The starting design was a 68-residue minibinder that laid two helices against a recombinase family protein from an unclassified Streptomyces, possibly a single domain of it. All structures here were modelled, and every effect on binding was computed rather than measured.

Target: MKPLIYGYMRLFSDVTDQQVYATEQEMRRFAQAAGFQLAAVFHDVESGSHEAFYELGVALRRADAHDVVLPSLPHLSTNDVLQDALLDCLEDRFQAQVHVLATPATQDNLSPADKR

Starting design: EEEEEERRRIIRLLFRLLRAILRALLRLWKRFRRRRGDDDDDEDEEFWDRIFRRVFRFFDFVAELERQ

Predicted starting complex, target first:
Amino acid sequence: MKPLIYGYMRLFSDVTDQQVYATEQEMRRFAQAAGFQLAAVFHDVESGSHEAFYELGVALRRADAHDVVLPSLPHLSTNDVLQDALLDCLEDRFQAQVHVLATPATQDNLSPADKR
Amino acid sequence: EEEEEERRRIIRLLFRLLRAILRALLRLWKRFRRRRGDDDDDEDEEFWDRIFRRVFRFFDFVAELERQ
């Protein structure tokens, strides 16, 4: 039985349904390659709300899951202080490892400067 | 204007304060968890969820002020 991974993304105002679908497919491909089953993808709206972020945390606890995949760190927040706080919460409160999708142009696994 | 710059300074300080509060809450929760064990956690977890959700609602509020 494969361990579960959950996805999280933000729906920015100019995103299309095709782009959302493509991003979810990248998450699914990542999960398959890394030996996970993608259980669900949680979405927050551009308004800056983090309601789905916390529901993701509850789902992780309920499923005893410990892995989350994001398209990139700005999907958590474009504010670096809040982004750091959300990462702290995922790692410490929800005991989850955070995975960020690699793009073909990515030169560093953890560098947000390469994701524009 | 001077008022706008003061507002930006206050917002930056609020973000830093909230992050510090979150980190303090995480330390308190970790101490609490070590004492309790696995089987007694559901009602306690809902209590902690309410606290953490309030902190994130404050983060969201401050982020909205920054956009204005």

The binder's first helix ran along the target helix bearing Val81, Ala85 and the acidic Asp84, Asp88 and Asp92. Its second helix set phenylalanines against the target's Tyr54, Leu82, Leu86 and Cys89, flanked by acidic residues reaching the target's His50, Arg61 and Arg93. Each design was made from and compared with the best so far, called the parent. All changes were to the binder.

The first design changed Phe59 to Met on the second helix, where the ring had rested on the target's Leu82 and Ala85. It ranked better and became the parent. Met59 kept Leu82 and reached His50 and Leu86, suggesting that a flexible chain fitted this largely nonpolar patch better than a rigid ring.

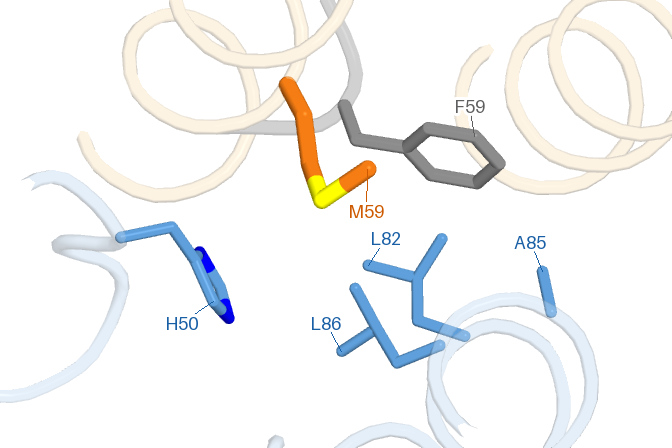
Phe59 to Met beside the target's His50, Leu82, Ala85 and Leu86, with the old side chain gray, the new one orange and target residues blue. These views use one predicted model apiece and draw its polar contacts as dashes; a bond that most other predictions lack is treated as absent in the text.

Next came Phe15 to Gly, Trp29 to Glu and Arg53 to Phe. Phe15 had touched the target's Asn79 and Leu82, Trp29 its Arg93, and Arg53 its Tyr54. The predicted loss was large. No reliable pose emerged, though removing two aromatic side chains and putting glycine in a helix were plausible costs.

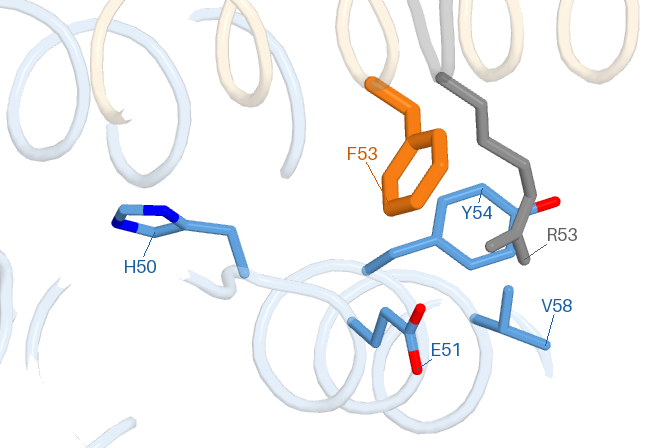
Arg53 to Phe near the target's His50, Glu51, Tyr54 and Val58.

Another design combined Leu26 to Met, Phe56 to Tyr and Met59 back to Phe. Leu26 had lain against the target's Asp88, Cys89 and Arg93, Phe56 against its His50, Phe53, Tyr54, Leu86 and Cys89, and Met59 against its His50, Leu82 and Leu86. Predicted affinity was far lower. The binder shifted, losing Leu22's contact with the target's Ala85 and Arg23's salt bridge to its Asp88. The added hydroxyl may have suited the nonpolar site poorly, but the design also undid the earlier gain.

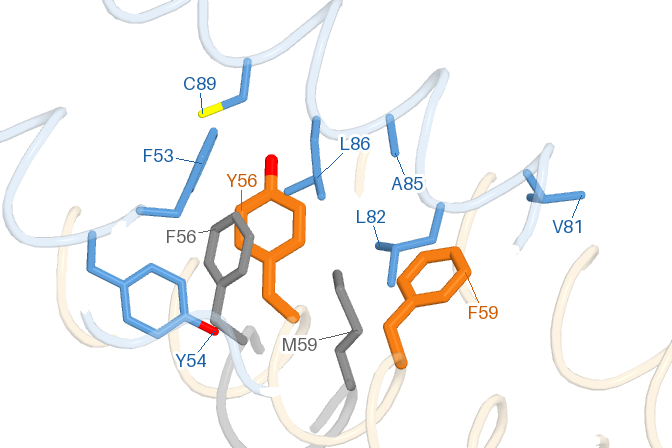
Phe56 to Tyr and Met59 to Phe among the target's Tyr54, Leu82, Leu86 and Cys89.

Leu18 to Ile was paired with Asp60 to Leu. Leu18 had only grazed the target's Leu82, while Asp60 had touched its Ser49 and hydrogen-bonded to His50, backbone included. The design ranked far worse and could not be placed with confidence. Leucine cannot make those hydrogen bonds, making it the likelier cause.

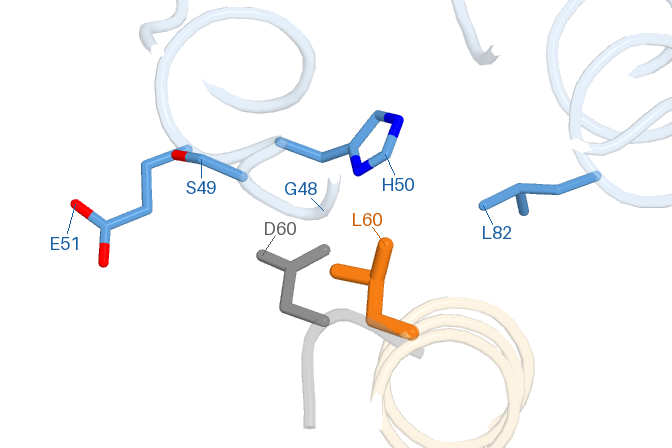
Asp60 to Leu at the target's Gly48, Ser49 and His50.

Asp49 to Trp was tried alone. The aspartate, on the second helix, had hydrogen-bonded to the target's Tyr54 and formed salt bridges with its Arg61 and Arg93. A large predicted loss followed, with no dependable pose. The bulky indole may have found too little room among those side chains.

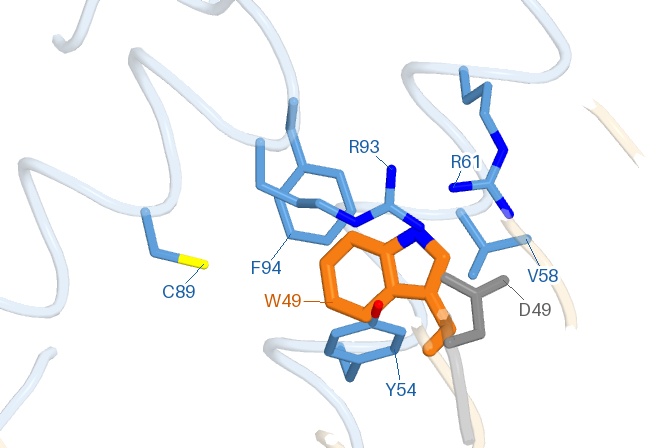
Asp49 to Trp, laid onto the parent's pose, near the target's Tyr54, Arg61 and Arg93.

The next changes were Lys30 to Tyr, Arg33 to Asn and Asp60 to His. Lys30 had paired with the target's Asp92, Arg33 had brushed its Asp92 and Gln95, and Asp60 had held its His50. Predicted affinity decreased sharply. Tyr30 and Asn33 found no steady partner, and His60 bonded to the backbone of the target's Gly48 instead. Losing polar anchors on both helices probably contributed.

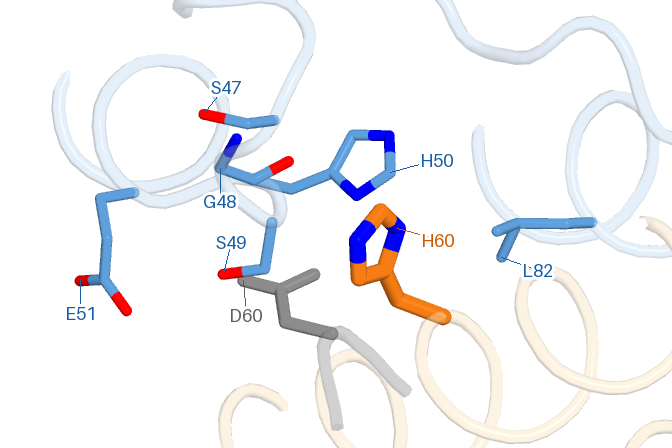
Asp60 to His beside the target's Gly48, Ser49 and His50.

Phe56 to Ser, Met59 to Ser and Ala63 to Asn went in together. The first two positions had covered the target's patch around Leu86, and Ala63 had touched its Gly48. This design ranked far worse, and its position on the target was uncertain. Two small polar side chains presumably left the hydrophobic centre unfilled.

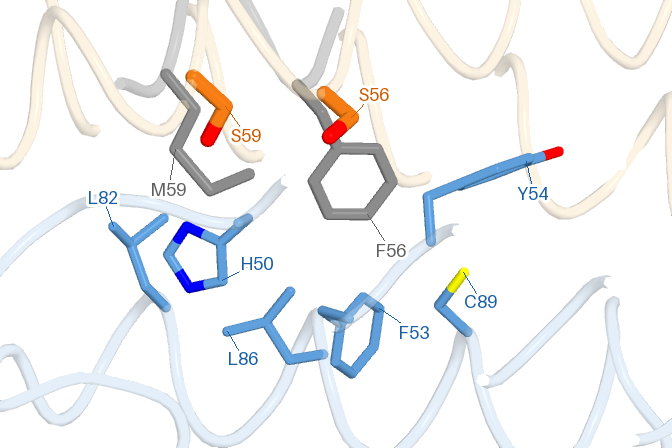
Phe56 and Met59 to Ser, laid onto the parent's pose, near the target's Tyr54, Leu82, Leu86 and Cys89.

Arg19 to Met was combined with Trp48 to Pro and Asp49 to Phe. Arg19 had rested on the target's Val81, Trp48 had skimmed its Tyr54 and Arg93, and Asp49 had bridged its two arginines. The result was a large predicted loss, without a trustworthy pose. Proline could have disrupted the second helix, and position 49 again carried a bulky ring.

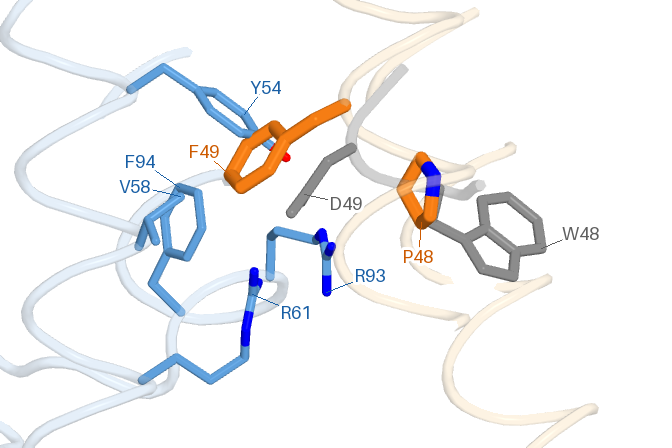
Asp49 to Phe and Trp48 to Pro, laid onto the parent's pose, near the target's Tyr54, Arg61 and Arg93.

Asp49 to Glu came with Arg67 to Tyr. Asp49 had engaged the target's Tyr54, Arg61 and Arg93, and Arg67 had hydrogen-bonded to the backbone of its Ser47. Predicted affinity was much lower. Glu49 only grazed those three partners, and Tyr67 touched Ser47 without the bond. Keeping the charge did not preserve the contacts at 49, perhaps because the longer chain fitted poorly.

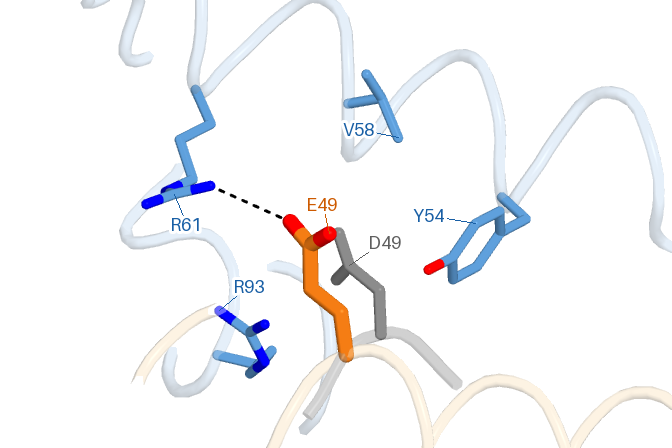
Asp49 to Glu among the target's Tyr54, Arg61 and Arg93.

Asp49 to His and Arg53 to His followed, replacing two residues that had both touched the target's Tyr54. The pair ranked far worse. His53 kept that contact, but His49 made only a hydrogen bond to the target's Arg93. The binder's Phe52, Phe56 and Met59 each lost a contact, suggesting that the second helix sat less snugly.

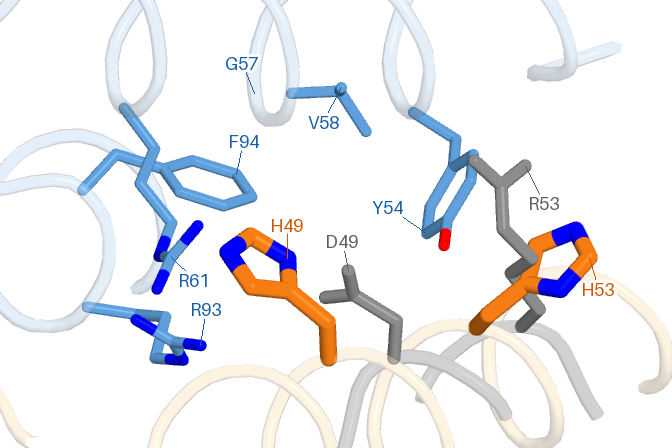
Asp49 and Arg53 to His near the target's Tyr54, Arg61 and Arg93.

Then came Arg19 to Gln and Arg53 to Lys, at positions touching the target's Val81 and Tyr54 respectively. Predicted affinity decreased steeply. Both new residues kept those partners, and contacts elsewhere were both gained and lost, leaving the size of the drop unexplained.

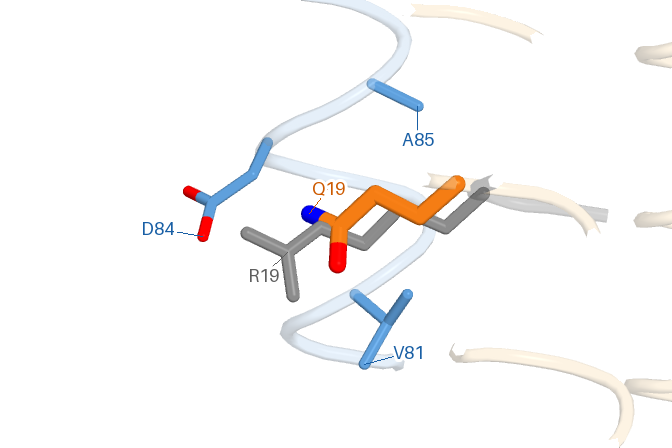
Arg19 to Gln beside the target's Val81, Asp84 and Ala85.

On the first helix, Phe15 to Leu was paired with Leu22 to Val. Phe15 had lain on the target's Asn79 and Leu82, and Leu22 on its Ala85. This brought a predicted gain, and the design became the parent. Leu15 met the target's Val81, while Val22 scarcely reached Ala85. The binder's Arg12 and Arg19 gained salt bridges to the target's Asp80 and Asp88 respectively, although Asp49 lost its hold on the target's Tyr54. The smaller side chains may together have let the helix settle against the acidic surface.

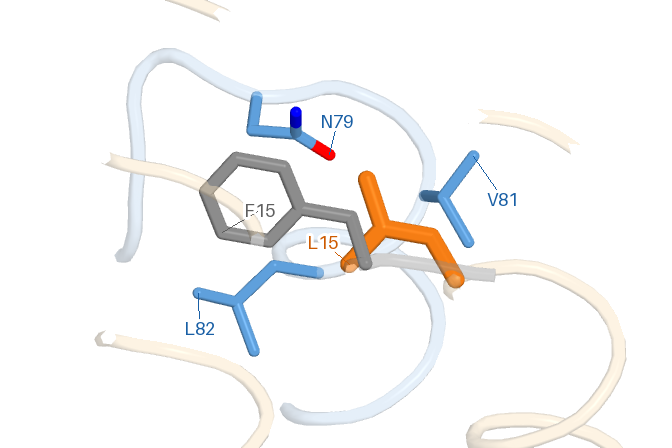
Phe15 to Leu near the target's Asn79, Val81 and Leu82.

Ala63 to Val altered a second-helix residue that now touched the target's Asn79. Predicted affinity was essentially unchanged, and the parent was kept. Val63 also reached the target's Leu82, but that contact apparently added little.

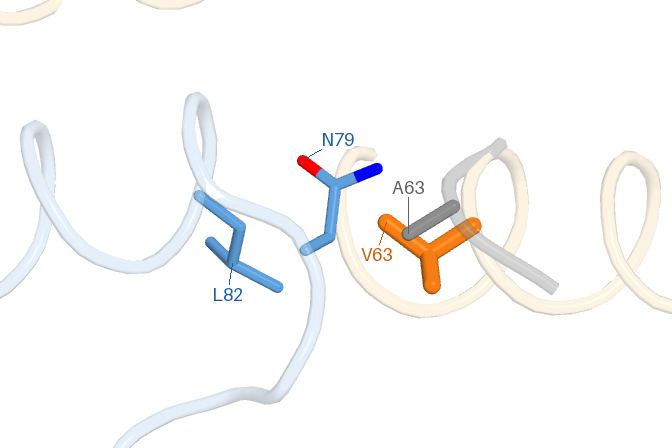
Ala63 to Val beside the target's Asn79 and Leu82.

Leu26 to Tyr replaced a side chain lying against the target's Asp88, Asp92 and Arg93. On its own, it ranked far worse. Tyr26 kept only Asp92 and Arg93, and the binder's Arg19, Trp29 and Lys30 lost packing contacts. The larger ring probably displaced the first helix, a cost that new salt bridges from Arg23 and Arg27 to the target's Asp92 did not offset.

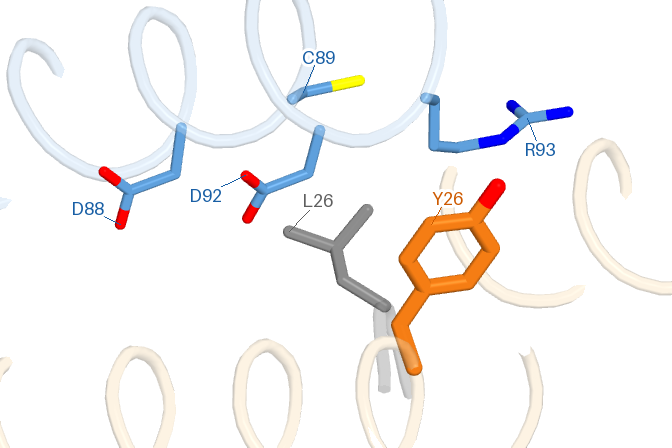
Leu26 to Tyr among the target's Asp88, Cys89, Asp92 and Arg93.

Lys30 to Val, Trp48 to Met and Asp60 to Glu were tried together. Lys30 had formed a salt bridge with the target's Asp92, Trp48 had brushed its Arg93, and Asp60 had hydrogen-bonded to its His50. Predicted affinity was far lower. All three replacements made only glancing contact, so the missing salt bridge and hydrogen bond were the likely costs.

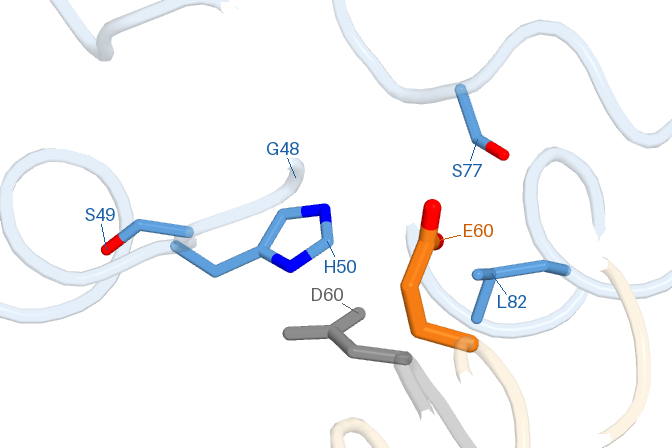
Asp60 to Glu near the target's Gly48, His50 and Leu82.

Trp29 to Tyr was joined by Asp49 to Gly and Phe58 to Val. Trp29 had rested on the target's Arg93, Asp49 had paired with its Arg61 and Arg93, and Phe58 had made no steady contact. Predicted affinity increased, and all three changes were kept. Tyr29 stayed on Arg93, Gly49 hardly touched it, and Val58 remained without a partner. The binder's Asp42 picked up the target's Arg61, and Leu26 regained its Cys89. No single change could be credited, but Asp49's salt bridges were dispensable in this setting, suggesting that size had mattered in the earlier losses there.

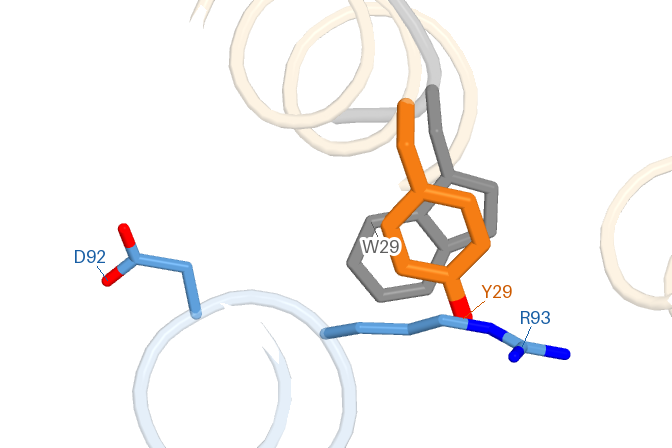
Trp29 to Tyr beside the target's Asp92 and Arg93.

That design was the best overall and ranked far better than the start, with a confidently predicted interface. It carried Leu15, Val22, Tyr29, Gly49, Val58 and Met59.

Final design: EEEEEERRRIIRLLLRLLRAIVRALLRLYKRFRRRRGDDDDDEDEEFWGRIFRRVFRVMDFVAELERQ

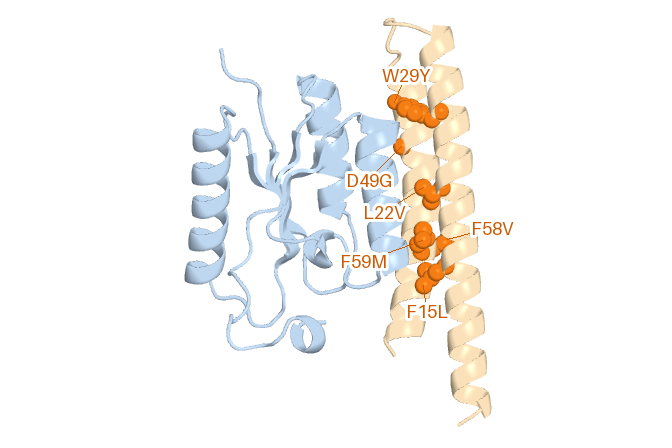
The final complex, with the target pale blue, the binder pale orange and side chains that differ from the start as orange spheres.

Against this target, the predictions favored a hydrophobic centre, with the binder's Phe56 and a flexible Met59 covering the target's Tyr54, Leu82, Ala85, Leu86 and Cys89. On the first helix they favored modest aliphatic side chains at 15, 22 and 26, with basic residues at 12, 19, 23 and 30 facing the target's Asp80, Asp84, Asp88 and Asp92. The best design also kept aromatics at 29 and 52 on the target's Arg93, Arg53 on its Tyr54, Asp60 on its His50, and acidic residues at 40, 42 and 45 near its Arg61.

The clearest things to avoid were tryptophan at 49 and tyrosine at 26, each a large predicted loss alone. Designs with other residues larger than aspartate at 49, serines at 56 and 59, or replacements for Lys30, Arg53 or Asp60 also ranked far worse, though those changes were only tested in combination.